Q: Which surface of the target does the binder cover?

A: The target is urease subunit beta. The binder, a nanobody, is modelled across a strand, the loops around it and a neighboring helix.

Q: These are the starting sequences.

Target: MTVGAYYLYGDEPIEINAGRAKASVTVSNTGDRAIQVGSHYHFFEANRALDFDRNATLGKHLDIPAGTSVRFEPGATREVELTAYAGHQRLVGFSNLTDGGITAEDTRTRALARAVERGFKGARKEGEN

Binder: QVQLVESGGGLVQPGGSLRLSCAASGFTFDDYAMNWVRQPPGKGLEWVSGIGFLVPIPTYADSVEGRFTIIRDNDKKMVYLQMTSLKTEDTAVYYCARENEYVSSGGPDGLSVEGQGTQVTVSS

Co-folded model of the target and the binder:
């Protein structure tokens, strides 16, 4: 029996998966006009006619070269890669969310509720499927 | 009938501070990301800062990060840019811009410049 190996099993698999700064989502443009999203736009807030797992995109942007964009033609479906905001681009709101008290969870819950209320496709309230 | 009215510019010395204001009307303010862009003398538009509408998460260009703060007030339909530690390269006309609903960018593409802007001059 090796104590080190036992401890390593206890501590890591879920953390590694949960700690990924990246996500992949499939995006469908349900509208009748092309929609373009730039590299550093908060993807969660992209046009409401874009249908994707919106909850998974909170705090993330397109993982593409800075200053470039992705265009979603009417009726098109495509997969995109997303990444969390880098520290040098300072998504100050996320820092302030954790600093402003209890309430990164409260801010997430309110953001999801607003997205659902305002018809942002693919958004679900916190804890719903 | 989107109207964006910028104010608060002026002449300051390097290291100084200014607070820019943007009064918005003619659209549902709470439904749009808002941005500041600037035009230095003899140059094109440069994105400075943006702020979300579902979550008011601020974002900044590298050149201003740590020195500028964007704020929105949905009740007053105002966007502000608090500028500190100003440098001569910050000299520009500053514009408030609403996102285009079909072109959402973290840069000048798809931004509609509606107002006259406000001149910021940083000079010794």

How should I read the results?

A: All structures and outcomes are computed predictions, and none is confirmed by experiment. Each round makes one mutation in the running best and is compared with it. Residues are numbered sequentially along each chain, with no antibody numbering scheme.

Q: What does the first mutation, Pro58Glu, do at the end of the binder's second variable loop, CDR2?

A: Predicted binding is essentially unchanged. Proline has no lasting contact with the target, while glutamate rests against target Val92. That added contact brings no clear benefit, so the starting design remains the running best.

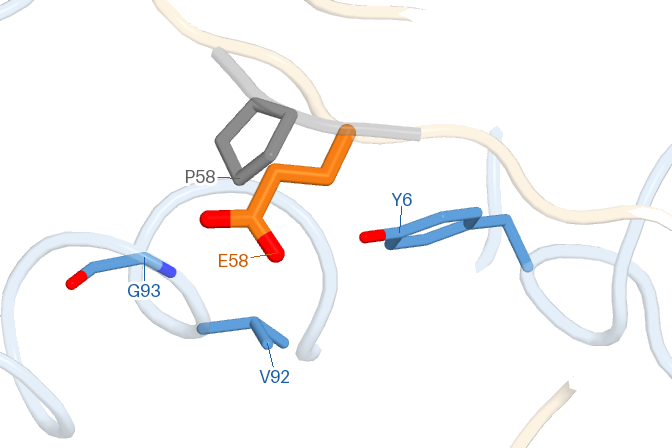
Pro58Glu near target Tyr6, Val92 and Gly93, with the old side chain gray, the new one orange and target residues blue. Here and below, any dashes link polar atoms that lie close in one sampled model; the text goes by what most predictions agree on, which may be fewer bonds.

Q: What about Asp31Gln, in CDR1?

A: This design is predicted to bind more tightly and becomes the running best. Aspartate forms a salt bridge with Arg118 on the target helix, which glutamine only grazes. However, the binder shifts, bringing its Ala33 against target Tyr41 and its Leu54 against Arg118. The new packing may outweigh the lost charge pair.

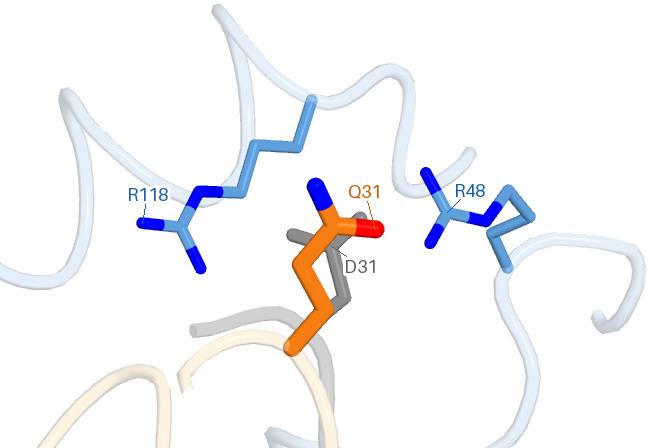
Asp31Gln with target Arg48 and Arg118.

Q: How does Gly106Arg, in CDR3, fare?

A: It underperforms in silico and is dropped. Glycine lies just within reach of target Gly38 and His40. Arginine settles against His40, but binder Ala33 loses its contact with target Tyr41, which may cost more than the new contact gives.

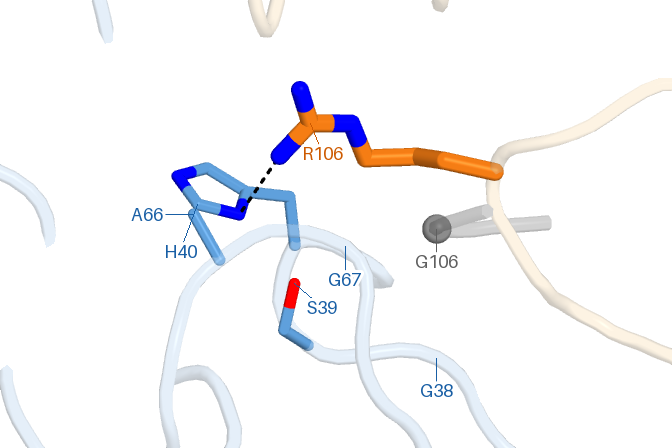
Gly106Arg with target Gly38, Ser39 and His40.

Q: And Ser104Gln, in the same loop?

A: Predicted binding is improved, and Gln104 joins Gln31 in the running best. Serine makes backbone hydrogen bonds with Gln36 and Gly38 of the target strand and touches target Tyr41. Glutamine keeps all of that, hydrogen bonds to Tyr41 and the backbone of target Asn47, and lies against target Ala46 and Asn47. Its longer side chain apparently reaches polar partners that serine cannot. A shift also brings binder Tyr102 against target Ile35.

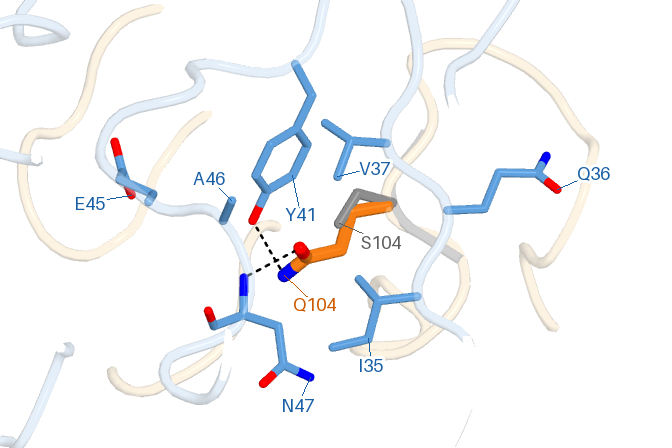
Ser104Gln with target Gln36, Tyr41, Ala46 and Asn47.

Q: What happens with Gln104Phe?

A: The result is a poorer predicted binder, so glutamine stays. Phenylalanine holds no stable contact, even through its backbone, suggesting that the rigid ring does not fit here. The binder moves and its framework gains contacts, including a salt bridge from Asp62 to target Arg20. Meanwhile binder Asp30 loses its hydrogen bond and salt bridge to target Arg118, and binder Val55 leaves target His42.

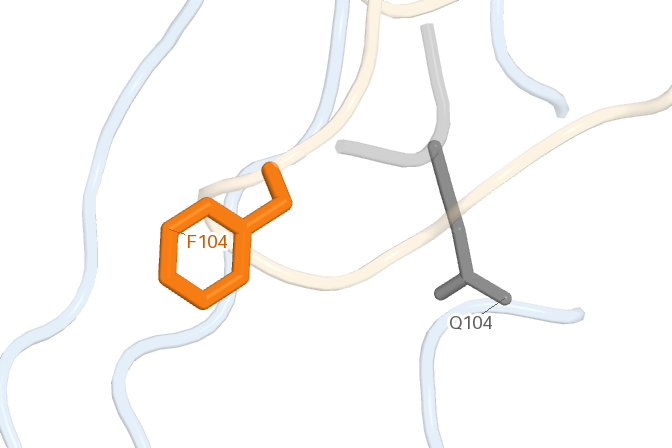
Gln104Phe with the old binder laid onto the new pose and no target residue near enough to draw.

Q: Back in CDR2, what does Leu54Lys do?

A: Predicted binding is greatly reduced, and leucine is retained. Leucine nestles among target Phe44, Glu45, Arg114, Ala115, Arg118 and Phe120, with backbone hydrogen bonds to Glu45 and Arg114. Lysine keeps only the Phe120 contact, and as the binder shifts, its Asp30 lets go of Arg118. A pocket lined with aromatic rings and flanked by arginines is probably a poor place for a positive charge.

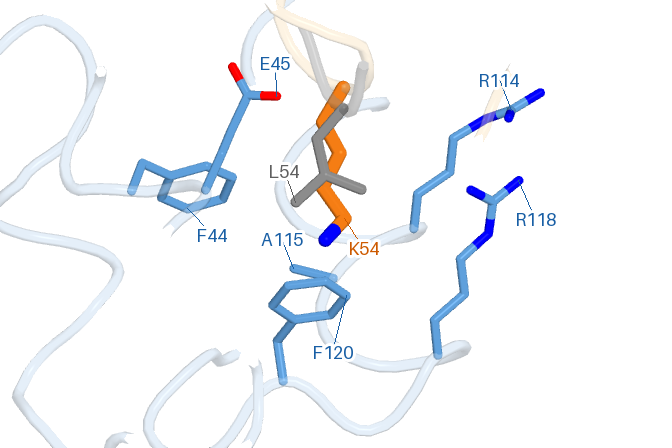
Leu54Lys with target Phe44, Glu45, Arg114, Ala115, Arg118 and Phe120.

Q: How does Gln104Asp compare with the running best?

A: It is predicted to bind more weakly and is not kept. Aspartate sustains none of glutamine's contacts. In the shifted pose, binder Glu99 also loses its hydrogen bond to target Tyr41, and binder Val55 parts from target His42. Aspartate is shorter, charged and unable to donate a side-chain hydrogen bond, any of which could matter.

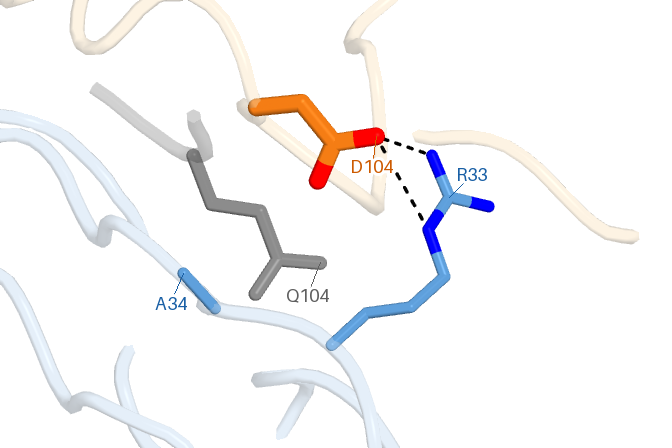
Gln104Asp with target Arg33 and Ala34, the old binder laid onto the new pose.

Q: What about Gln104Met?

A: Methionine underperforms in silico too, leaving Gln104 in place. It preserves the backbone bonds to the strand and the packing against target Tyr41, Ala46 and Asn47, but lacks the hydrogen bonds to Tyr41 and Asn47. This suggests that glutamine's amide matters as well as its length, although the binder also shifts and its Val55 loses touch with target His42.

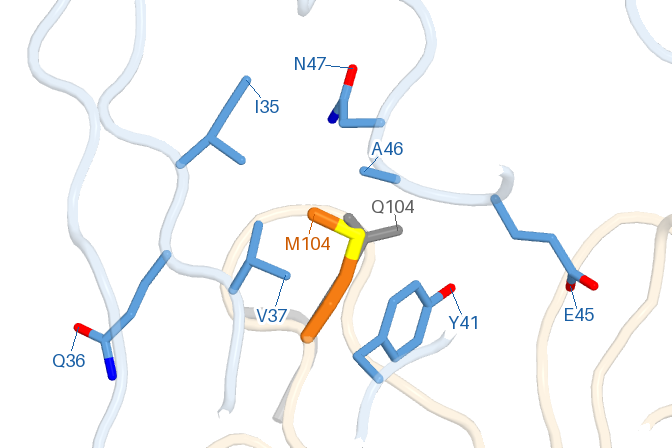
Gln104Met with target Gln36, Tyr41, Ala46 and Asn47.

Q: The next round repeats Gly106Arg, now with Gln104 present. What is the result?

A: This time it outperforms the running best in silico and is carried forward. Arginine again turns a glancing contact with target His40 into real packing, but now the pose adjusts with no contact lost elsewhere. Gln104 may seat the loop in a way that accommodates it. A mutation's effect can depend on the design that receives it.

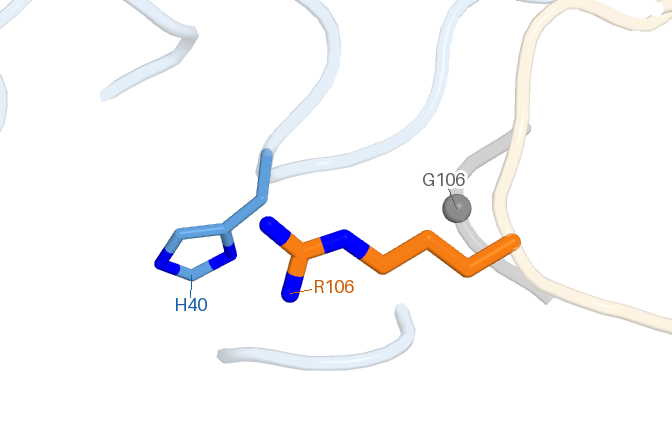
Gly106Arg beside target His40.

Q: What comes of Tyr102Gly, also in CDR3?

A: Predicted binding is reduced, so tyrosine stays. Glycine keeps the backbone hydrogen bond with target Gln36 but has no ring to lay against target Arg33 and Ile35. A new backbone hydrogen bond from binder Val55 to target Glu45 does not compensate. The lost packing is the likely cause, perhaps along with a more flexible loop.

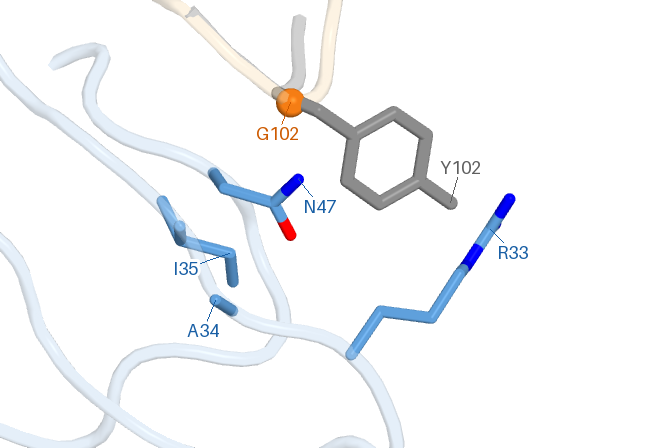
Tyr102Gly with target Arg33, Ala34, Ile35 and Asn47.

Q: How does Leu54Lys do in this running best?

A: It is again a far poorer predicted binder and is discarded. Leucine's pocket contacts vanish and the binder adopts a different pose, with lysine close to the like charges of target Arg114 and Arg118. Repulsion plausibly adds to the cost of emptying the pocket.

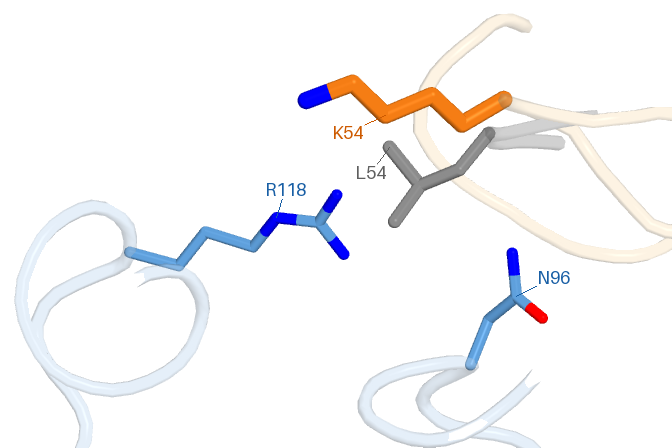
Leu54Lys with target Asn96 and Arg118, the old binder laid onto the new pose.

Q: And next door, Phe53Glu?

A: That design is predicted to bind more weakly, and Phe53 remains. Phenylalanine lies against target Glu45 and Phe120, with a backbone hydrogen bond to Glu45. Glutamate still touches Phe120 but trades Glu45 for a salt bridge and backbone hydrogen bond with target Arg118. Binder Asp30 loses its own salt bridge there, so the two acids may be competing for one partner. Binder Val55 also exchanges target Ala111 for Glu45.

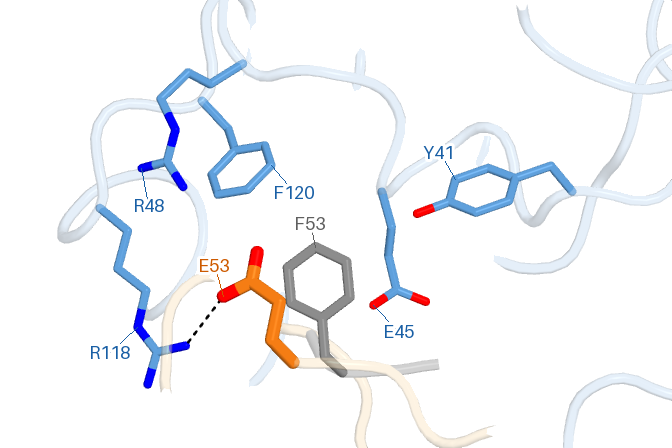
Phe53Glu with target Glu45, Arg118 and Phe120.

Q: What does Gly52His do in that loop?

A: Predicted binding stays about level, and the running best stands. Glycine scarcely meets target Glu45, whereas histidine presses against target Tyr41, His42 and Glu45 and hydrogen bonds to the His42 backbone. The binder shifts and its Val55 leaves target Ala111, which may offset those gains.

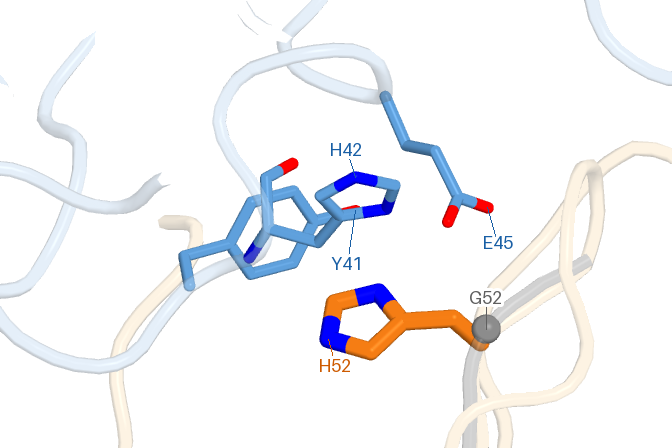
Gly52His with target Tyr41, His42 and Glu45.

Q: What happens when Pro58Glu is made in the present design?

A: Once more there is little change in predicted binding, and proline stays. By now it rests against target Leu91. Glutamate instead lies against target Arg90 and pairs with it backbone to backbone, in what looks like an even exchange.

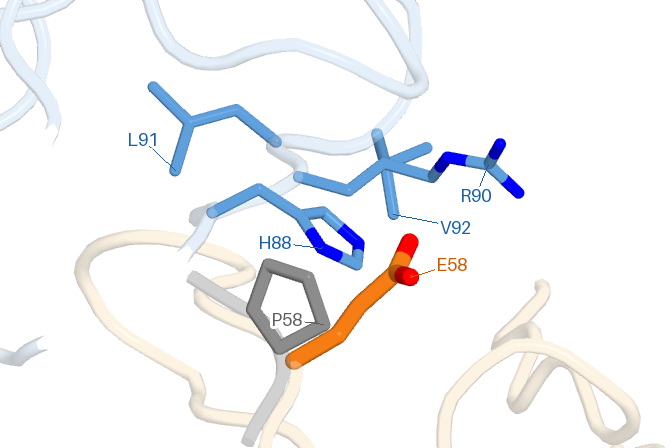
Pro58Glu with target His88, Arg90, Leu91 and Val92.

Q: How about Val55Ile, in CDR2?

A: The two perform about equally in silico, so valine is kept. Both touch Ala111 on the target helix. Isoleucine also reaches target Thr107 and makes a backbone hydrogen bond to target Glu45. The contacts do not explain why these additions bring no gain.

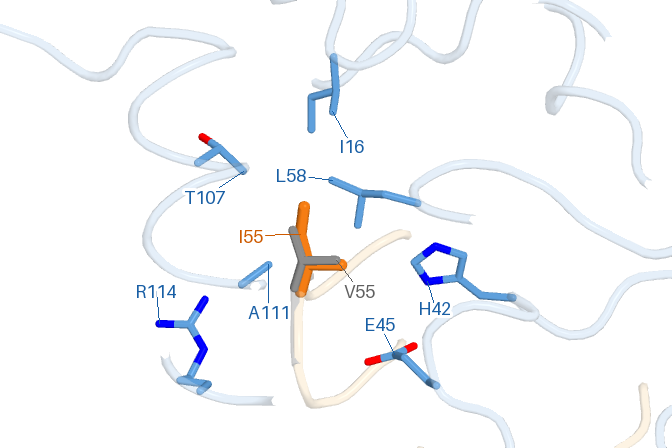
Val55Ile with target Glu45, Thr107 and Ala111.

Q: And Leu54Tyr?

A: It is predicted to bind much more weakly and is rejected. Tyrosine touches target Arg114 and Arg118 and hydrogen bonds to target Glu117, but loses leucine's contacts with Phe44, Glu45, Ala115 and Phe120. The pose shifts, breaking binder Asp30's backbone bond to Arg118 and binder Val55's contact with target Ala111. The ring and its hydroxyl seem too bulky or too polar for the pocket.

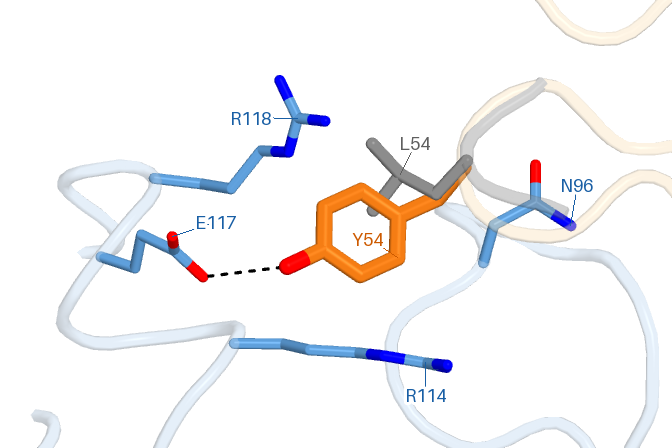
Leu54Tyr with target Arg114, Glu117 and Arg118, the old binder laid onto the new pose.

Q: Which design is best overall?

A: The one carrying Asp31Gln, Ser104Gln and Gly106Arg. It is a far better predicted binder than the starting design, and its interface is modelled with confidence.

Final binder: QVQLVESGGGLVQPGGSLRLSCAASGFTFDQYAMNWVRQPPGKGLEWVSGIGFLVPIPTYADSVEGRFTIIRDNDKKMVYLQMTSLKTEDTAVYYCARENEYVQSRGPDGLSVEGQGTQVTVSS

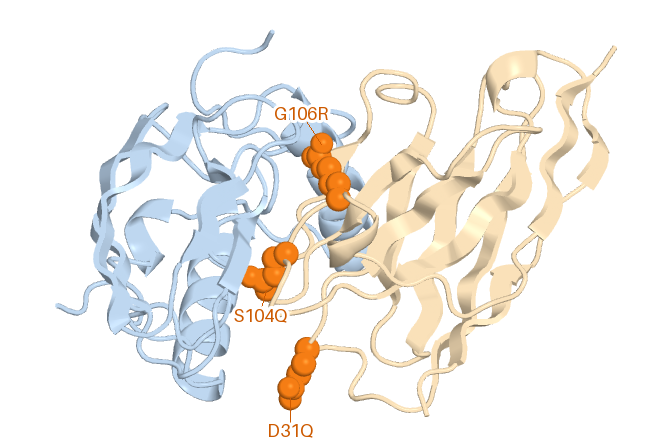
The whole final complex, with the target pale blue, the binder pale orange and the side chains of Gln31, Gln104 and Arg106 as orange spheres.

Q: What does this target want from a binder?

A: The predictions favor two anchors. One is binder Leu54, a branched hydrophobic side chain in the pocket around target Phe44, Ala115 and Phe120. The other is CDR3, which pairs its backbone with the target strand while Gln104 offers a long, neutral amide to target Tyr41 and Asn47.

Around these, they favor aromatic rings at binder positions 53 and 102, glutamine over aspartate at 31, and arginine at 106 once Gln104 is present. Binder Asp30, Glu99 and Glu101 add polar contacts with target Arg118, Tyr41 and Asn47, respectively, though no round tests them directly.

They disfavor lysine or tyrosine at 54 most strongly, and also phenylalanine, aspartate or methionine at 104, glutamate at 53 and glycine at 102. Positions 52, 55 and 58 tolerate the mutations tried, but extra contacts there do not by themselves improve predicted binding.